Mutations in a minibinder against a Phyllobacterium HicB antitoxin

A helical tyrosine was the only aromatic residue at the binding site of the target, a type II toxin-antitoxin system HicB family antitoxin from Phyllobacterium. The site also included aliphatic side chains, accessible backbone and several acidic residues. Every structure and binding outcome described here was computed, not measured.

Target sequence: MATKHETLPRFEIRPLTEEEGSGYLVEFPDYPGCIADGETPEAALREGRDALKSYIETLKELGRAVPEVGEVYGGQWRQRVPRSLHAALARRADREGVSLNMLATALLAEGLGRKATSD

Starting 72-residue binder: SLLDIVRDNVKVFEEDGYDVYQVIAPSQDEAGDYYLALRKYLRSKGIKKKEGTRIRLVAEDGKLVVEVRVPR

Structure prediction before any mutation:
Amino acid sequence: MATKHETLPRFEIRPLTEEEGSGYLVEFPDYPGCIADGETPEAALREGRDALKSYIETLKELGRAVPEVGEVYGGQWRQRVPRSLHAALARRADREGVSLNMLATALLAEGLGRKATSD
Amino acid sequence: SLLDIVRDNVKVFEEDGYDVYQVIAPSQDEAGDYYLALRKYLRSKGIKKKEGTRIRLVAEDGKLVVEVRVPR
């Protein structure tokens, strides 16, 4: 099972083309032009972490816009749920006058042991 | 060609036990292409990536610079 916590933004790895030589290339789609390579996918990721750090630091030093990167978790994700649960959530959200997203957030927080308040 | 630009403009020096190769990139969006061209240039000179080689984007005199540091 993959860990729930990742320390890198999304990345893509491919083998280098024959013209590019041997090894693997890592790219960070959210950071155009930030790439690195290594002999193995793991080595490429290590190089990629260092390359990303220098990319961000250098753009800041030059006063250039850095693509907005939140924490590892951006607060958005896609979840599939059973149709009956989706309908139940939608109906309750409508009755309470809140968005489905707001209701889901409150229920998830309550499930994690955080108190929902009536404030 | 981008390879020709890199060949004609690469800066080479030694620092802290590394052979350092630098080329100015016009923008961050192009930095990856410049890195790949620099990598190709170095391979044509028999300079192979090896353990400890580092790839960086650095600022120098207000310019974006693609830098490869190869351990000596």

The binder engaged the target mainly through its second helix and third strand. Each design added mutations to the incumbent, the best binder so far. Mutated residues always belong to the binder, and their contact partners to the target.

1. L36F and L57Q replaced helix residue Leu36, which rested on target Ile35, and strand residue Leu57, which lay against Tyr55 and Thr58 and made backbone hydrogen bonds to Ser54 and Thr58. Predicted binding was much weaker. Phe36 moved to Leu16 and Glu20, while Gln57 bonded to the Gly33 backbone but lost the Thr58 packing. Either leucine's nonpolar fit may have mattered.

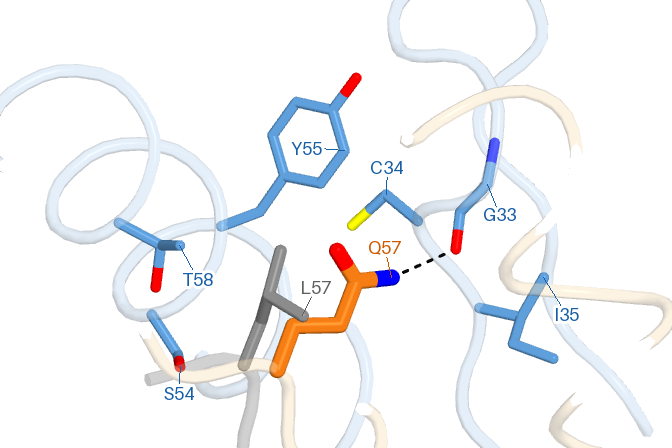
L57Q near target Gly33, Tyr55 and Thr58, with the old side chain gray, the new one orange and target residues blue. The close-ups each come from a single predicted structure, whose polar contacts are dashed; the discussion ignores those that don't recur across predictions.

2. Y35Q accompanied L57I. Helix residue Tyr35 had covered target Ile35 and Asp37, hydrogen-bonding to the latter. The modelled interaction got weaker. Ile57 preserved the leucine's contacts, whereas Gln35 kept only Ile35, making the lost Asp37 interaction the likelier cause.

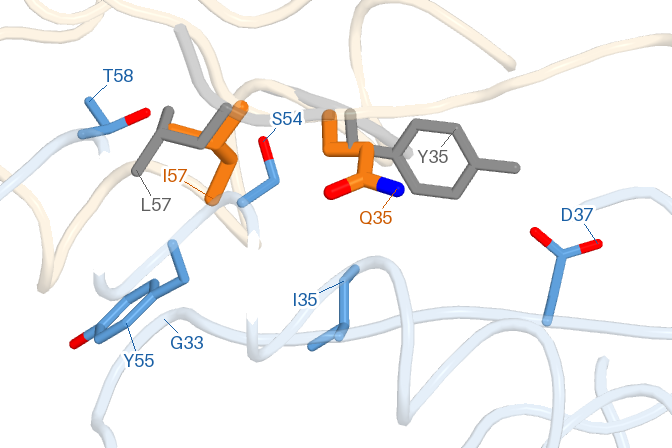
Y35Q and L57I with target Ile35, Asp37, Tyr55 and Thr58.

3. R39K and R56W changed two arginines. Helical Arg39 had formed a salt bridge with target Asp37 and bonded to the Glu20 and Ser22 backbone, while strand residue Arg56 grazed Ser54. The pair was predicted to destabilize the complex. Lys39 kept the bridge without the backbone bonds, and Trp56 met Gly33 and Ala51. The binder shifted, perhaps to accommodate the indole.

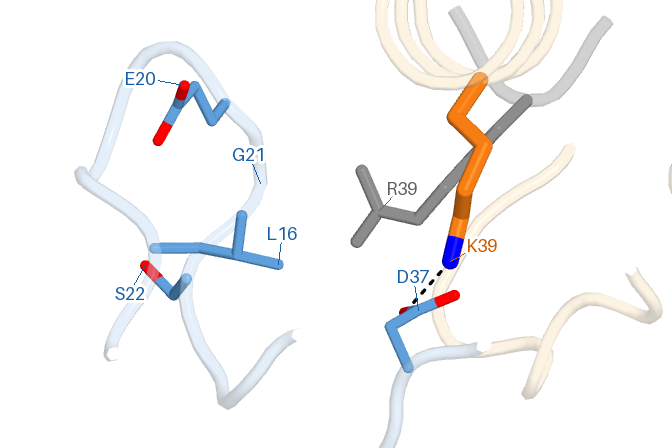
R39K beside target Glu20, Ser22 and Asp37.

4. L57E, K63F and L64F altered Leu57 on the target helix and two fourth-strand residues: Lys63, which brushed Leu62, and Leu64, which lay against Leu62 and Arg64. Predicted binding weakened greatly. No reliable pose emerged, although placing a carboxylate against Tyr55 was plausibly costly.

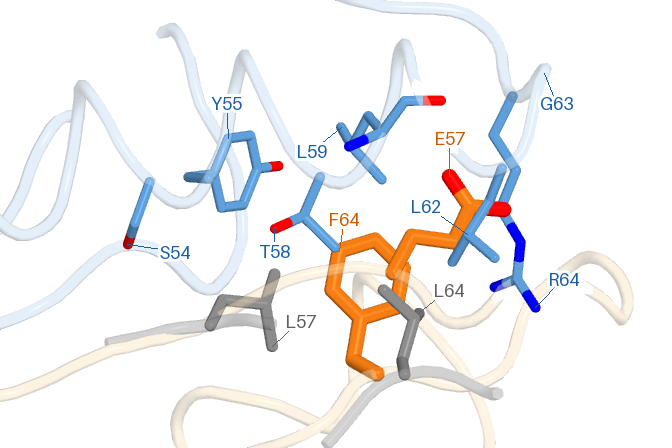
L57E and L64F overlaid on the incumbent's pose, near target Tyr55, Thr58 and Leu62.

5. V58F and A59E enlarged third-strand residues Val58, which skimmed target Thr58, and Ala59, which sat against Glu61 and Leu62. The modelled interaction became far weaker, and the binder could not be placed with confidence. Crowding or repulsion from Glu61 may have contributed.

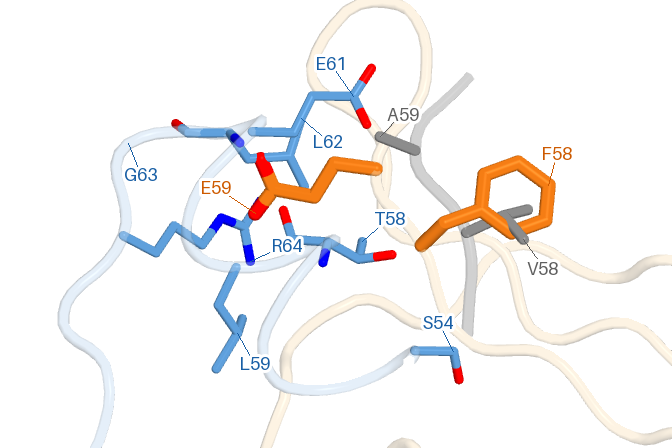
V58F and A59E overlaid on the incumbent's pose, near target Thr58, Glu61 and Leu62.

6. R54E and R56G removed third-strand arginines in light contact with the target, Arg54 at Glu47 and Asp50, and Arg56 at Ser54. The design was predicted to bind more weakly. Glu54 had no lasting partner, and Gly56 stayed near Ser54. Like charges may have repelled, or glycine may have loosened the strand.

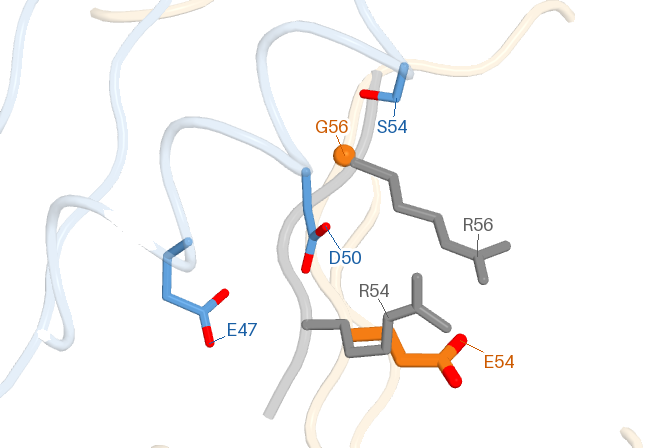
R54E and R56G with target Glu47, Asp50 and Ser54.

7. Q28Y and R54T replaced helix residue Gln28, which leaned on target Tyr55 and Leu59, and the peripheral Arg54. They were predicted to destabilize the complex severely. With no dependable pose, crowding by the new ring remained only a conjecture.

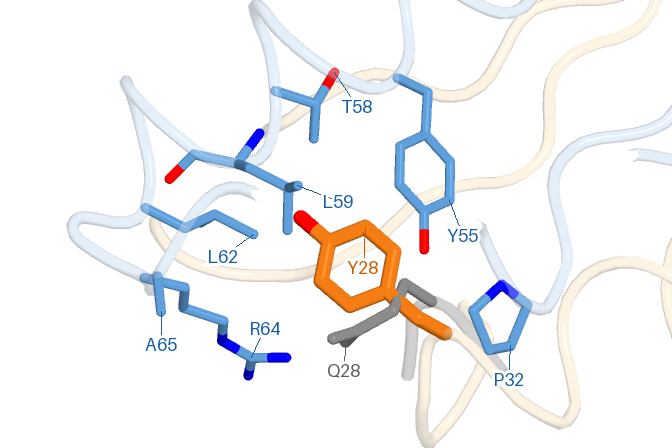
Q28Y near target Pro32, Tyr55 and Leu59.

8. Q28T and R56T put threonines in place of the same glutamine and of Arg56, beside target Ser54. Predicted binding was much weaker. Thr28 retained Tyr55 and Leu59, and Thr56 settled onto Ser54. Binder Leu57 lost its packing against Thr58, and binder Leu64 against Arg64, but these changes did not clearly explain so large a decline.

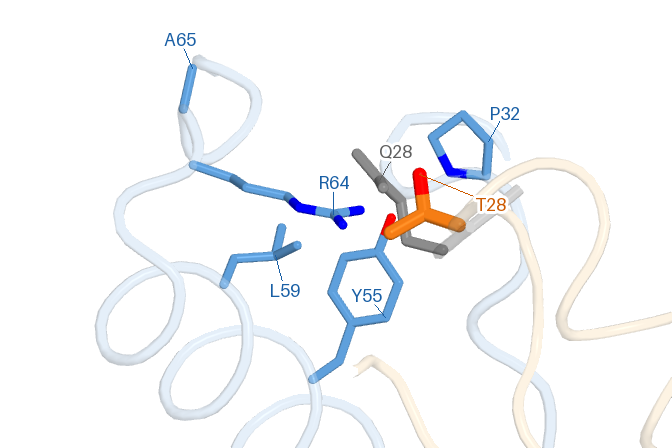
Q28T beside target Tyr55 and Leu59.

9. I55L and K63R changed strand residues with marginal contacts, Ile55 to target Asp37, Glu47 and Ala51, and Lys63 to Leu62. The design was predicted to bind more tightly and became the incumbent. Leu55 lightly met Ile35, Ala36 and Ala51, and Arg63 still brushed Leu62. Binder Arg43 gained hydrogen bonds to the Glu19 and Glu20 backbone, while binder Arg39 lost its Glu20 bond and Asp37 salt bridge. This rearrangement may have helped, but neither mutation was tested alone.

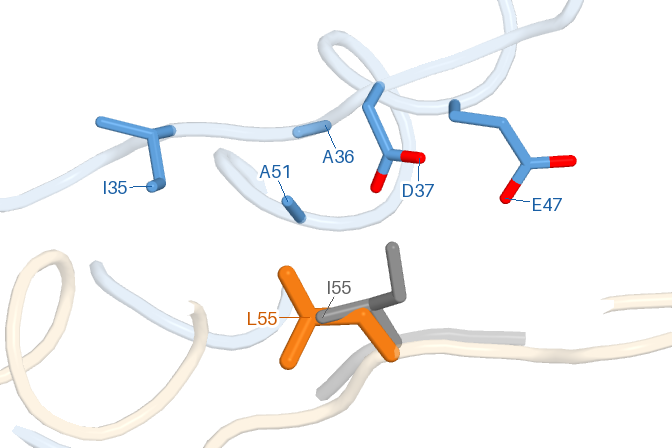
I55L among target Ile35, Ala36 and Ala51.

10. R43H and L55M replaced helical Arg43, now bonded to the target's Glu19 and Glu20 backbone, and the lightly engaged Leu55. The modelled interaction got much weaker. His43 bonded to the Glu18 backbone and rested on Glu19 and Gly21, while Met55 remained marginal. Histidine probably lacked arginine's reach and charge at this acidic patch.

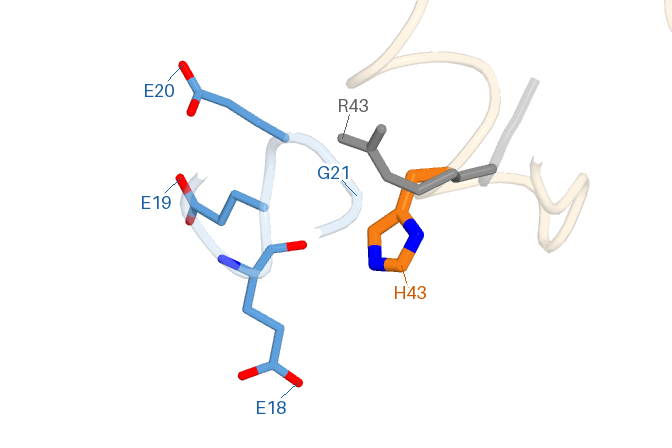
R43H with target Glu18, Glu19, Glu20 and Gly21.

11. D29E, K49R and L64F changed helical Asp29 on target Pro32, loop residue Lys49 on Asp37, and Leu64, now on Thr58 and Leu62. The design was predicted to bind far more weakly. Yet Glu29 kept Pro32, Arg49 paired with Asp37 and bonded to the Ser22 backbone, and Phe64 added Leu59. The contacts did not account for the result.

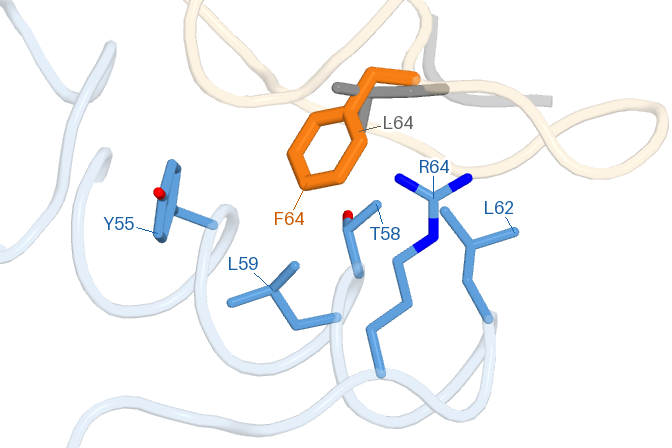
L64F near target Thr58, Leu59 and Leu62.

12. Q28P and D61N replaced Gln28, which lay on target Tyr55 and Leu59 and now bonded to Arg64, and Asp61, a loop residue without a steady partner. Predicted binding was essentially unchanged, and the incumbent stayed. Pro28 kept the packing without the hydrogen bond, suggesting that the bond was dispensable. Asn61 remained unengaged.

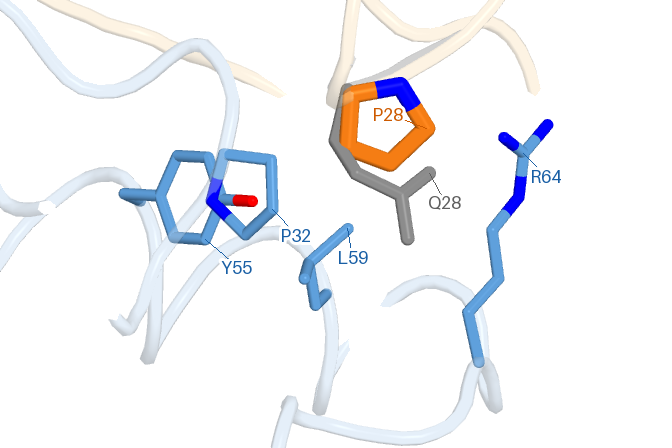
Q28P with target Tyr55, Leu59 and Arg64.

13. K40G, R43N and G62D altered helical Lys40 near target Glu19, the backbone-binding Arg43, and loop residue Gly62 near Leu62 and Arg64. They were predicted to destabilize the complex greatly. All three new residues made only glancing contacts. Loss of the arginine's bonds, or a helix loosened by glycine, could have been responsible.

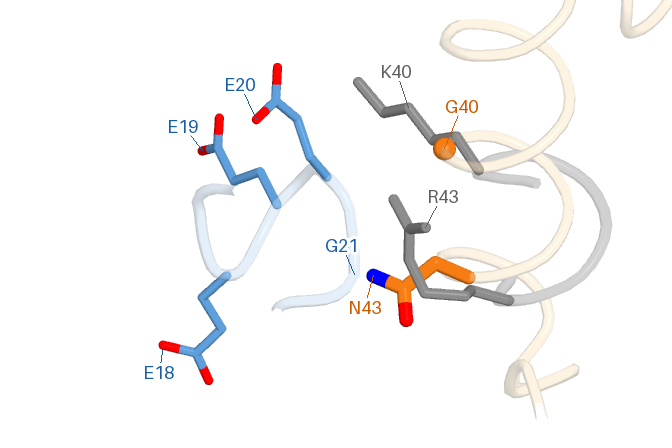
K40G and R43N beside target Glu18 through Gly21.

14. P26L, Y35I and L36R changed loop residue Pro26, which grazed target Arg64, and the two helix residues covering Ile35. The modelled interaction weakened sharply. Leu26 stayed peripheral, the new isoleucine lost Asp37, and Arg36 left target Ile35 for a salt bridge with Glu27. The backbone bond from binder Gly32 to target Gly33 also vanished, suggesting a poorly seated helix.

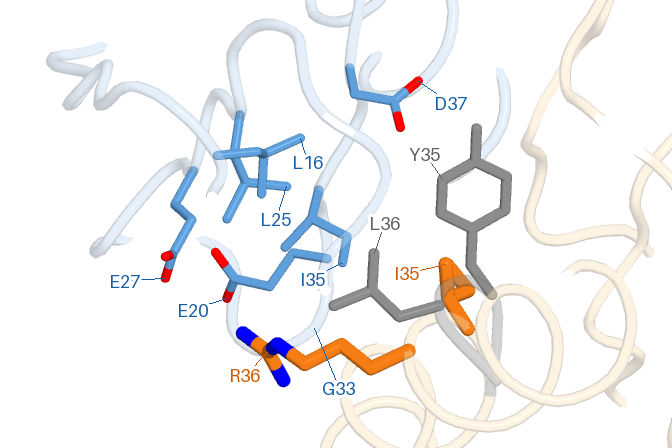
Y35I and L36R with target Glu27, Gly33, Ile35 and Asp37.

15. V20I, L57G and A59E replaced Val20, a second-strand residue off the interface, Leu57 on target Tyr55, and Ala59 on Glu61 and Leu62. Predicted binding was far weaker. The binder moved, Gly57 lost its backbone bonds and merely skimmed Leu62, and neither Ile20 nor Glu59 held a contact. The third strand had apparently lost its anchorage.

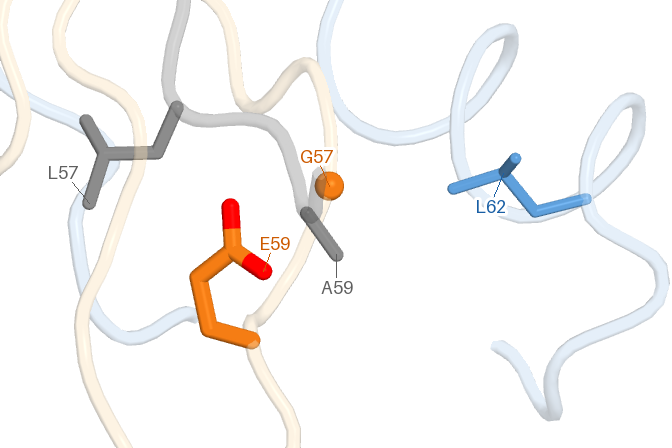
L57G and A59E near target Leu62, with the old binder overlaid on the new pose.

16. S27D, R43L and V58W changed loop residue Ser27 near target Arg64, Arg43 at the acidic patch, and Val58 near Thr58. The modelled interaction again got much weaker. Asp27 formed a salt bridge with Arg64, but Leu43 and Trp58 touched the target only lightly. Leucine's inability to reproduce the arginine's hydrogen bonds was a likely factor.

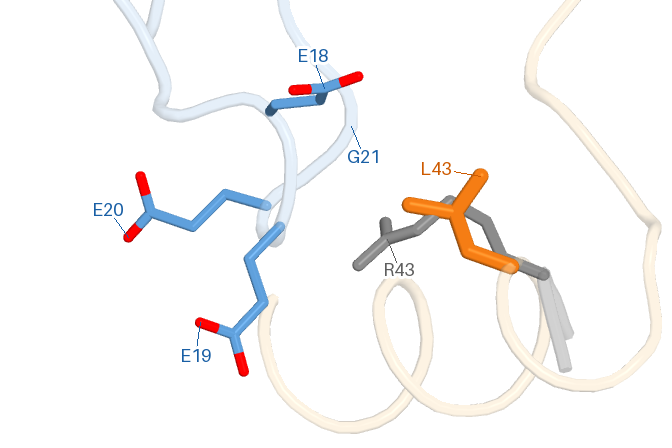
R43L beside target Glu19 and Glu20.

17. A25V, K48E and L64A altered two loop residues without steady target contacts and shortened Leu64, which rested on Thr58 and Leu62. The mutations were predicted to stabilize the complex and were kept. Val25 and Glu48 remained unengaged, and Ala64 just reached Leu62 and Arg64. Less bulk may have let the neighboring strand settle, though no mutation could be credited individually.

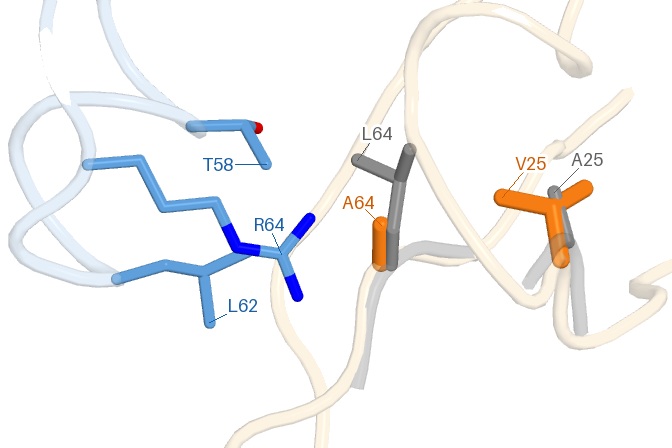
L64A and A25V with target Thr58, Leu62 and Arg64.

Design 17 was the best overall. It carried A25V, K48E, I55L, K63R and L64A, had a confidently modelled interface, and was predicted to bind much more tightly than the starting binder.

Final sequence: SLLDIVRDNVKVFEEDGYDVYQVIVPSQDEAGDYYLALRKYLRSKGIEKKEGTRLRLVAEDGRAVVEVRVPR

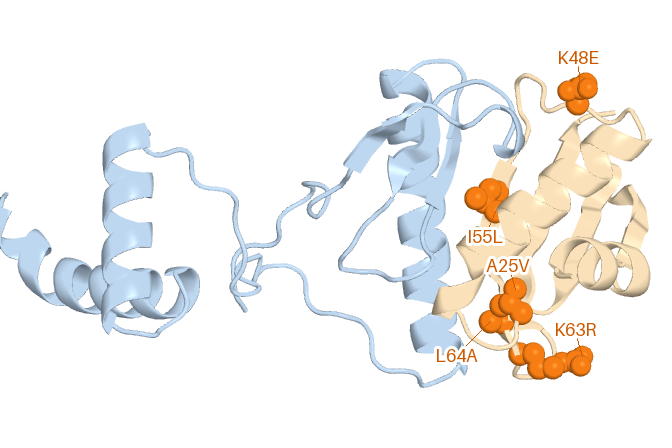
The final complex, with the target pale blue, the binder pale orange and side chains that differ from the start as orange spheres.

The predictions favored a binder that held this target with both helix and strand, although combined mutations left each positional preference an inference. On the helix, they favored Gly32 bonded to target Gly33, leucine at 36 over Ile35, tyrosine at 35 reaching Asp37, and arginine at 43 bonding to the Glu19 and Glu20 backbone. Glutamine or proline at 28 suited Tyr55 and Leu59. On the strand, they favored leucines at 55 and 57 against target Ala36 and Tyr55, backbone bonds to Ser54 and Thr58, and a small alanine at 59, with another nearby at 64. Binder Lys40 and Arg54 supplied positive partners for target Glu19 and Glu47. The predictions disfavored designs with acidic residues at 54, 57 or 59, aromatic bulk at 28, 58 or 64, or replacements for Tyr35, Leu36, Arg39 or Arg43, even when new salt bridges appeared.